Side-chain edits to a minibinder against a probable FK506-binding protein

A tryptophan, accompanied by a tyrosine and an isoleucine, marks a hydrophobic pocket in the target, a probable FK506-binding protein from Corynebacterium glutamicum. An 83-residue minibinder was modelled against this site. All structures and outcomes were computed, so statements about binding describe the predicted quality of the interface and rest on no experiment.

Target sequence: MEKPQIELPVGPAPEDLVISDIIVGEGAEARPGGEVEVHYVGVDFETGEEFDSSWDRGQTSQFPLNGLIAGWQEGIPGMKVGGRRQLTIPPEAAYGPEGSGHPLSGRTLVFIIDLISA

Starting design: RRRRRRRFTERDFERVMRALREEGFLTEDFDEREFREWAERFFQSGGAPIYWNSEFLRGLSAEQKEEAYLLARDVIYEMIREQ

This is the structural model for those sequences.
């Protein structure tokens, strides 16, 4: 699999987490709070500017879901290994409202996540 | 395949803290315990989007908190590359 190109959703930013499967995997299922290994890329919903990518670092990221931003904790469970899922995450499930002290505070984020192991 | 990132050590944490202190980002109300937890998770995950509770930097402006995040992130990215 290769780094996806993200096409920004049309229309206003959603008020709640939006989960869209691009590829439904056939392998092990990610469980709430479980440890997962992913590739991902993230862009700003409004500008399309990429702010993070495991693809560009040349390594997958592996971690327990507990401790991640809320949109990942809620949006990754149910993915199966080999799957690709798009998450559109409102600020309250990402880095908080504007003024919350993170460079992405106040931003709606779009991630495409590939589940590599679970 | 077993790929393991080395453990985040007290010396690693001191390196992050020194950078923040040198730039004046540590306040009297700094919550060192919560910041260490964030830093450790951020390192161990290889830079994944770990929840960021900027209130451990109480006393800084929102802009200063953003600058502190970027500094800590960059120091930790360097540690990740040094593996």
């Amino acid at each position: 699999m290769e780094k996806p190109q993200i096409e920004l959703p049309v229309g206003p930013a959603p008020e709640d987490l939006v989960i869209s499967d691009i590829i439904v995997g056939e392998g092990a299922e990610a469980r709430p709070g479980g440890e997962v290994e992913v590739h991902y890329v993230g862009v700003d919903f409004e500008t399309g500017e990429e702010f993070d990518s495991s693809w560009d670092r040349g390594q997958t990221s592996q971690f327990p879901l507990n401790g991640l931003i809320a949109g990942w904790q809620e949006g990754i469970p149910g993915m199966k290994v080999g799957g690709r899922r798009q998450l559109t995450i409102p600020p309250e499930a990402a880095y908080g409202p504007e003024g919350s002290g993170h460079p992405l505070s106040g931003r709606t984020l779009v991630f495409i996540i590939d589940l590599i192991s679970a | 395949r077993r790929r393991r990132r080395r453990r985040f050590t007290e010396r690693d944490f001191e390196r992050v803290m020194r950078a923040l202190r040198e730039e004046g980002f540590l306040t009297e109300d700094f919550d060192e315990r919560e910041f260490r937890e964030w830093a450790e998770r951020f390192f161990q995950s290889g830079g994944a989007p770990i929840y960021w509770n900027s209130e451990f930097l109480r006393g800084l402006s929102a802009e200063q908190k953003e600058e502190a995040y970027l500094l800590a992130r960059d120091v930790i990215y360097e540690m990740i590359r040094e593996q």

At the start, a binder loop placed P49 against target Y40, I69 and W72, while the binder's third helix lay along the target loop from G99 to P103. Each mutant was made from the best design so far and compared with it.

1. Y51K replaced a loop tyrosine that shared a backbone hydrogen bond with target G67. The modelled interaction got stronger, and the edit was kept. Lysine preserved the bond and also lay against target L68, suggesting that its flexible hydrocarbon stem fitted there better than a ring.

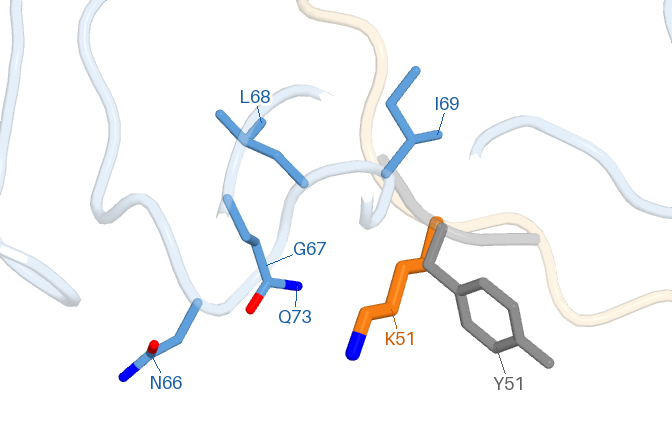
Y51K near target G67 and L68, with the old side chain gray, the new one orange and target residues blue. Each close-up shows one of several predicted models, with close polar atoms joined by dashes; the discussion ignores those that don't recur across predictions.

2. I50L+S54P changed two loop residues: I50 only grazed target G67, L68, I69 and Y95, while S54 hydrogen-bonded to the target's S100 backbone and touched G101. The mutant was expected to be a stronger binder, and both edits were carried forward. The L50 backbone bonded to target Y95, whereas P54 made little contact. The loop may have settled more favorably, though neither edit could be credited alone.

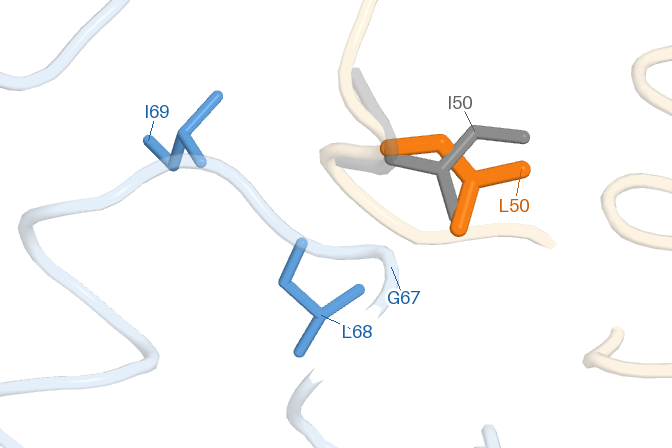
I50L beside target G67, L68 and I69.

3. Y77R altered a third-helix tyrosine that hydrogen-bonded to target D52 and R57. The modelled interaction got slightly weaker, so tyrosine stayed. Arginine formed a salt bridge with target D52 but lay against the positively charged R57, where repulsion may have offset the gain.

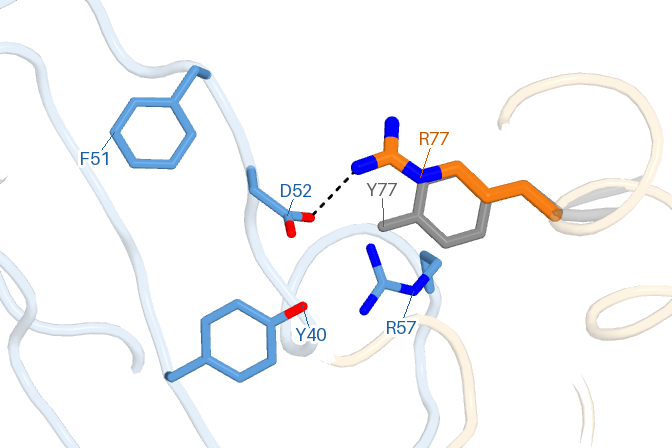
Y77R with target Y40, F51, D52 and R57.

4. In R41N+E66R, the old arginine had no lasting target contact, and the glutamate rested on target G101, H102 and P103. Predicted binding was essentially unchanged, and the pair was set aside. N41 remained free and R66 touched the same three residues, hinting that this contact depended little on charge.

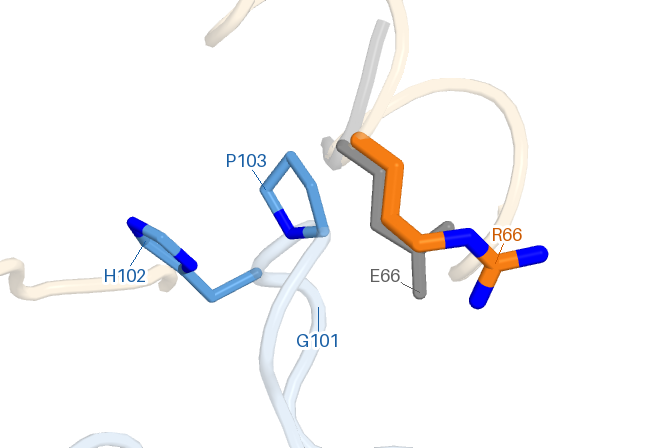
E66R beside target G101, H102 and P103.

5. L50I+K51Y restored two starting residues, replacing the leucine bonded through its backbone to target Y95 and the lysine lying on target G67 and L68. The modelled interaction became far weaker, and the mutant was dropped. I50 touched target L68 but lost the Y95 bond, while Y51 kept only its backbone bond. Binder G47 also lost hydrogen bonds, suggesting a wider loosening of the loop.

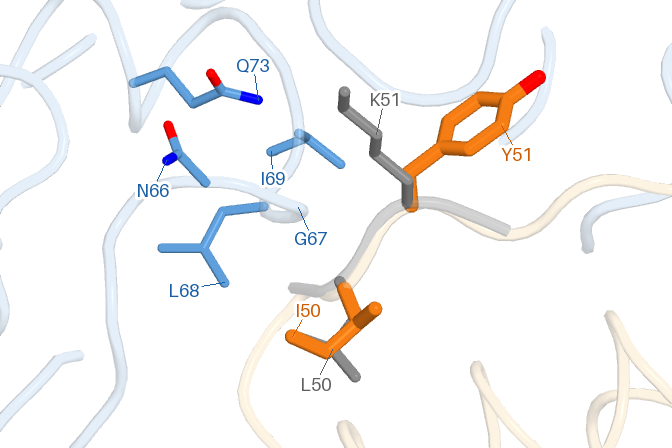
L50I+K51Y with target N66, G67, L68 and I69.

6. P49K+Y69F+Y77R changed the proline contacting target I69, W72 and F111, the tyrosine on target H102 and P103, and the tyrosine bonded to target D52 and R57. A far weaker binder was predicted, and the edits were discarded. The binder could not be placed reliably. Introducing a charge at the hydrophobic pocket was a plausible cause, although that edit was not isolated.

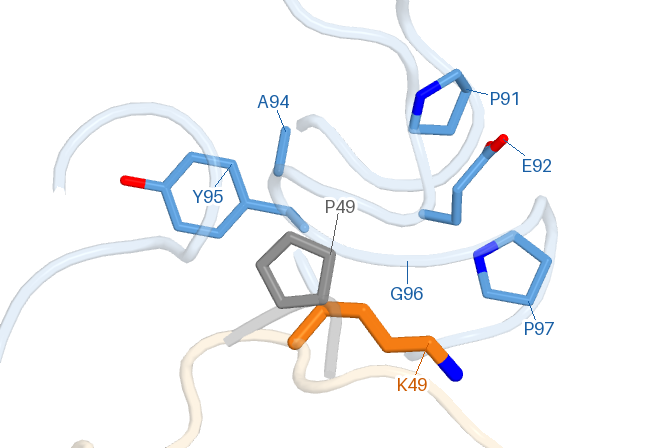
P49K, with the old binder superimposed on the new pose, near target A94, Y95 and P97.

7. A48W enlarged a loop alanine that touched target F63. The modelled interaction got much weaker, and alanine was retained. Tryptophan lay elsewhere, against target F51, D52 and H102 to L104, while binder R5 lost its hydrogen bonds. The ring was probably too bulky for the original position and forced a rearrangement.

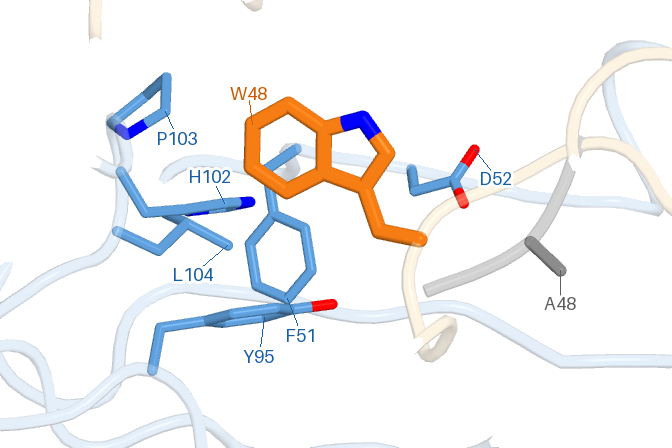
A48W, with the old binder superimposed on the new pose, among target F51, D52, H102 and P103.

8. L50F+W52Q replaced the leucine bonded to target Y95 and a loop tryptophan that touched target Y95 and H102 and bonded to the G101 backbone. Expected binding stayed about level, and neither edit was adopted. Q52 made no stable contact, whereas F50 kept the backbone bond and added packing against target L68, so a gain may have balanced a loss.

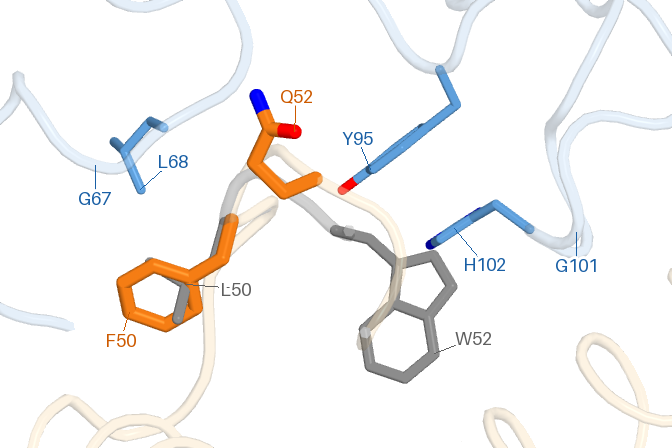
L50F+W52Q with target L68, Y95, G101 and H102.

9. L50I alone exchanged the same leucine, with its backbone bond to target Y95, for a beta-branched isomer. This mutant was expected to be a slightly weaker binder and was not kept. Isoleucine again touched target L68 and lost the bond. The modest cost implied that K51Y, alone or in combination, accounted for much of the loss in mutant 5.

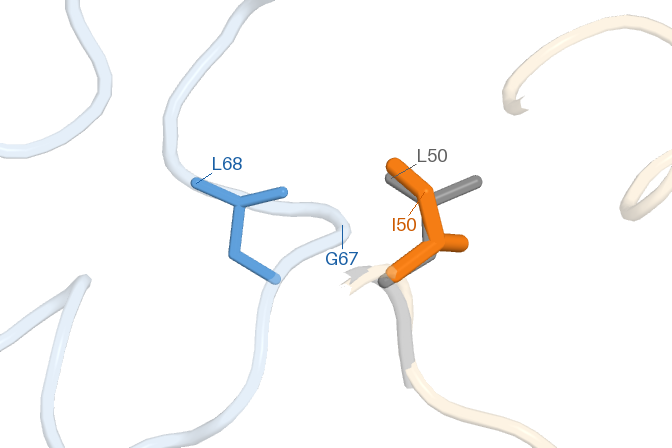
L50I beside target G67 and L68.

10. K51P+Y77E replaced the lysine bonded to the backbone of target G67 and the tyrosine bonded to target D52 and R57. The modelled interaction weakened, and both edits were dropped. Proline, which has no backbone amide hydrogen, touched target L68 but lost the bond. E77 formed a salt bridge with target R57 while approaching the negative D52. Either change could have contributed.

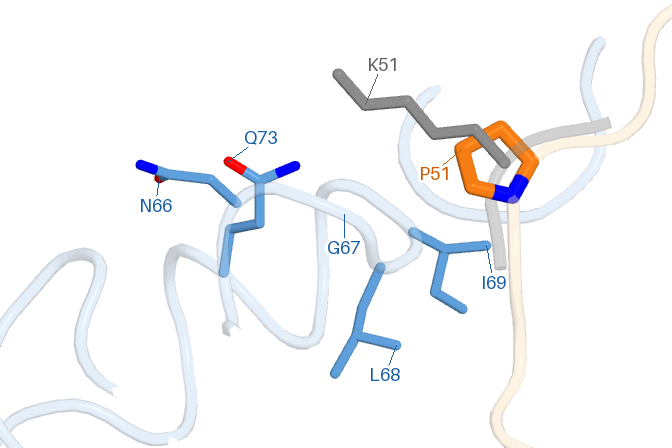
K51P with target N66, G67, L68 and I69.

11. P49L+K51W+Y69W altered the pocket proline, the lysine on target G67 and L68, and the tyrosine on target H102 and P103. The mutant was expected to be a much weaker binder and was discarded. The binder shifted, with L49 meeting target F51 and D52 instead of I69 and W72, while both new tryptophans stayed near their predecessors' partners. As in mutant 6, losing the compact proline was a likely but unproven cause.

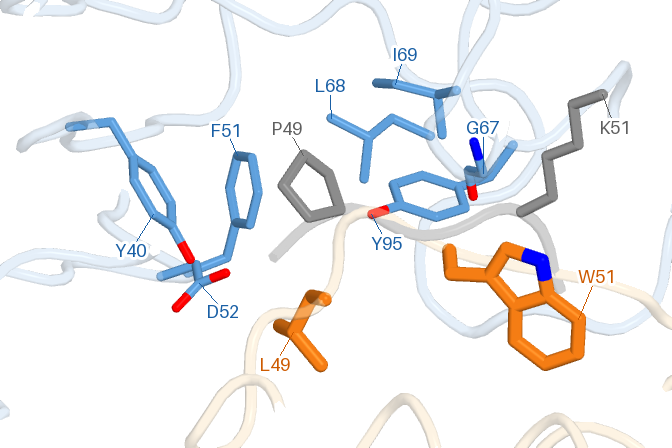
P49L+K51W among target Y40, F51, D52, G67 and Y95.

12. A62E lengthened a third-helix alanine resting on target G99. The modelled interaction hardly changed, and alanine stayed. Glutamate kept that contact and bonded to the backbone of target G101, but binder E66 lost its own G101 contact, perhaps cancelling the benefit.

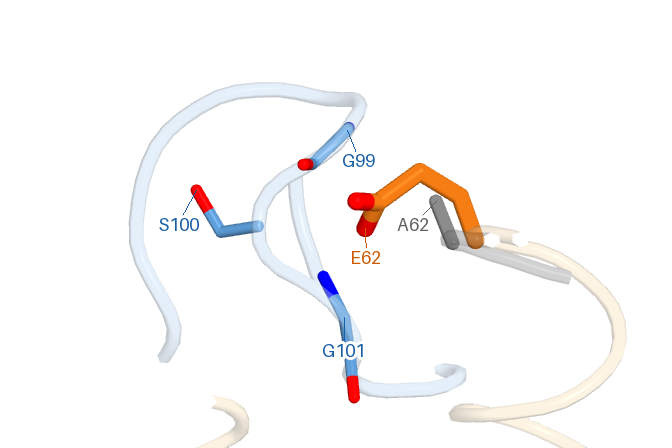
A62E beside target G99, S100 and G101.

13. R41N, now on its own, replaced the second-helix arginine that lacked a steady partner. A stronger binder was predicted, and this became the best design so far. N41 and binder L50 both met target F63, and binder P49 regained target Y40, although some other contacts lapsed. The shorter, neutral side chain may have allowed a closer fit, a benefit not seen alongside E66R in mutant 4.

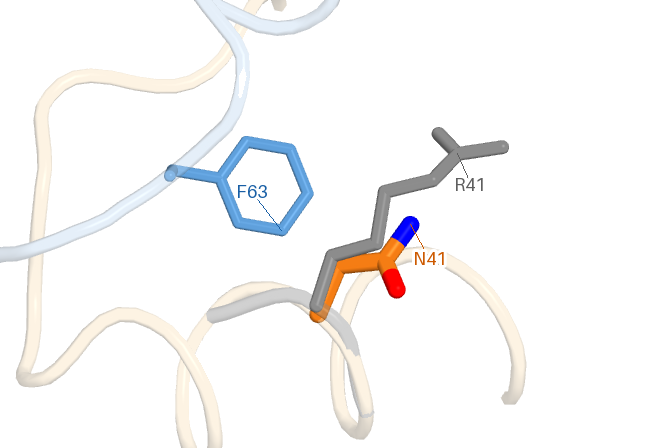
R41N beside target F63.

14. L57F+K65V+Y77R changed a loop leucine without stable target contact, a lysine on target G101, and the tyrosine bonded to target D52 and R57. The modelled interaction got stronger, and all three edits were carried forward. F57 remained free, V65 kept the G101 contact, and R77 again paired with target D52 close to R57. Binder P54 now touched target S100. Since Y77R alone had been slightly unfavorable, these contacts did not clearly explain the gain.

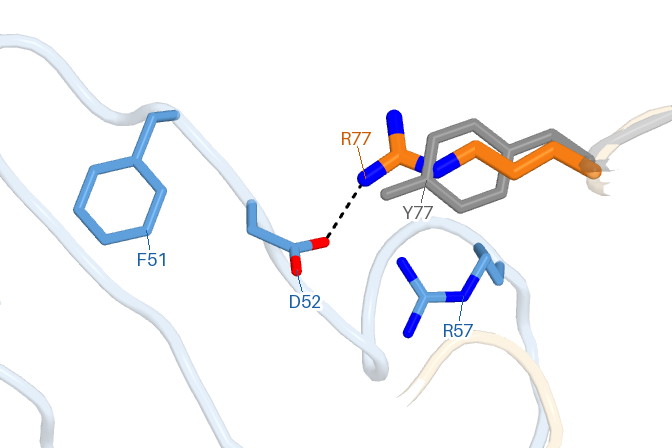
Y77R with target F51, D52 and R57.

15. K51P removed a lysine that by now bonded to the backbones of target N66 and G67. The mutant was expected to be a weaker binder, so lysine remained. Proline lay against target L68 and I69 but made neither bond, suggesting that packing could not substitute for hydrogen bonding here.

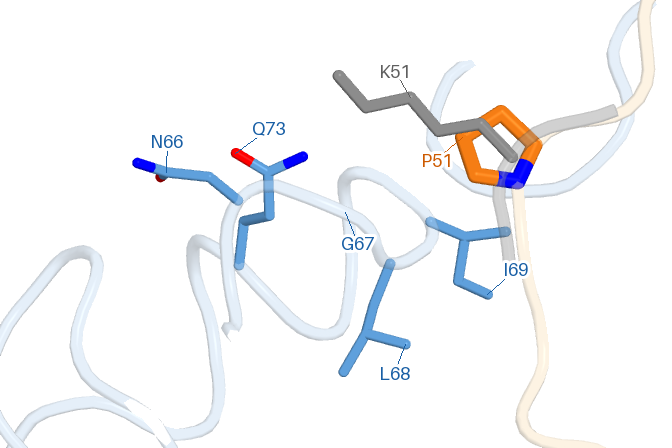
K51P near target N66, G67, L68 and I69.

16. R5L replaced an arginine near the binder's amino terminus that hydrogen-bonded to target Q59. Predicted binding was much the same, and the edit was not taken up. Leucine rested against Q59 instead, while binder R2 and R3 formed new hydrogen bonds, so this tail appeared to have interchangeable ways of meeting the target.

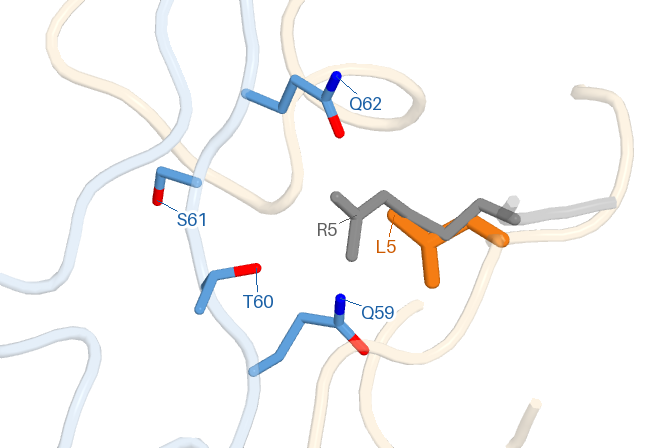
R5L with target Q59, T60, S61 and Q62.

17. W52K replaced the tryptophan that lay against target Y95 and H102 and bonded to the G101 backbone. The modelled interaction got weaker, and tryptophan was retained. Lysine found no lasting partner, and binder P54, A62 and V65 lost contacts with target G99 to G101. The ring probably helped secure this region; its loss in mutant 8 may have been masked by L50F, or neutral glutamine may have been better tolerated.

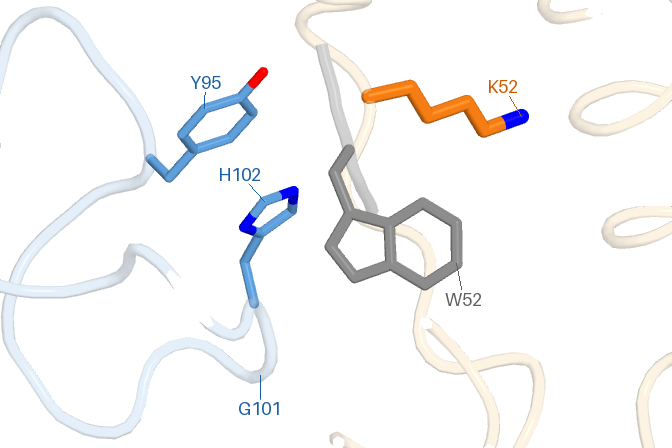
W52K beside target Y95, G101 and H102.

The best design overall was mutant 14, which carried R41N+I50L+Y51K+S54P+L57F+K65V+Y77R. Its interface was predicted with confidence, and it was expected to be a far stronger binder than the starting design.

Final design: RRRRRRRFTERDFERVMRALREEGFLTEDFDEREFREWAENFFQSGGAPLKWNPEFFRGLSAEQVEEAYLLARDVIREMIREQ

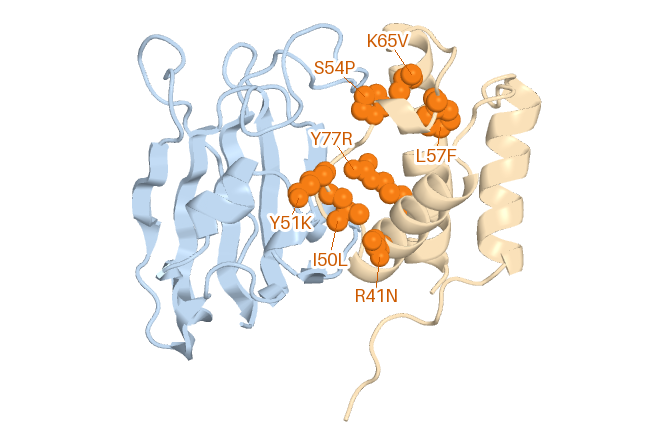
The final complex, with the target pale blue, the binder pale orange and side chains that differ from the start as orange spheres.

Against this target, the predictions favored a binder loop that combined backbone hydrogen bonds with a compact ring in the pocket. Binder G46 and G47 supplied bonds to target Y40, R57 and S61, and P49 sat against target Y40 and W72. Around them, the preferred binder residues were a small alanine at 48, leucine narrowly over isoleucine at 50, lysine at 51 bonding to target N66 and G67, and tryptophan at 52 against target Y95 and H102. Asparagine at binder position 41 suited target F63, while the third helix covered target G99 to P103. Binder F57, V65 and R77 were favored only as a group.

The predictions argued against great bulk at binder position 48, proline or tyrosine at 51, and lysine at 52. Replacing P49 also appeared costly, although it was only tried alongside other edits. A charge at binder position 77 offered no clear advantage by itself, probably because target D52 and R57 presented both charges side by side.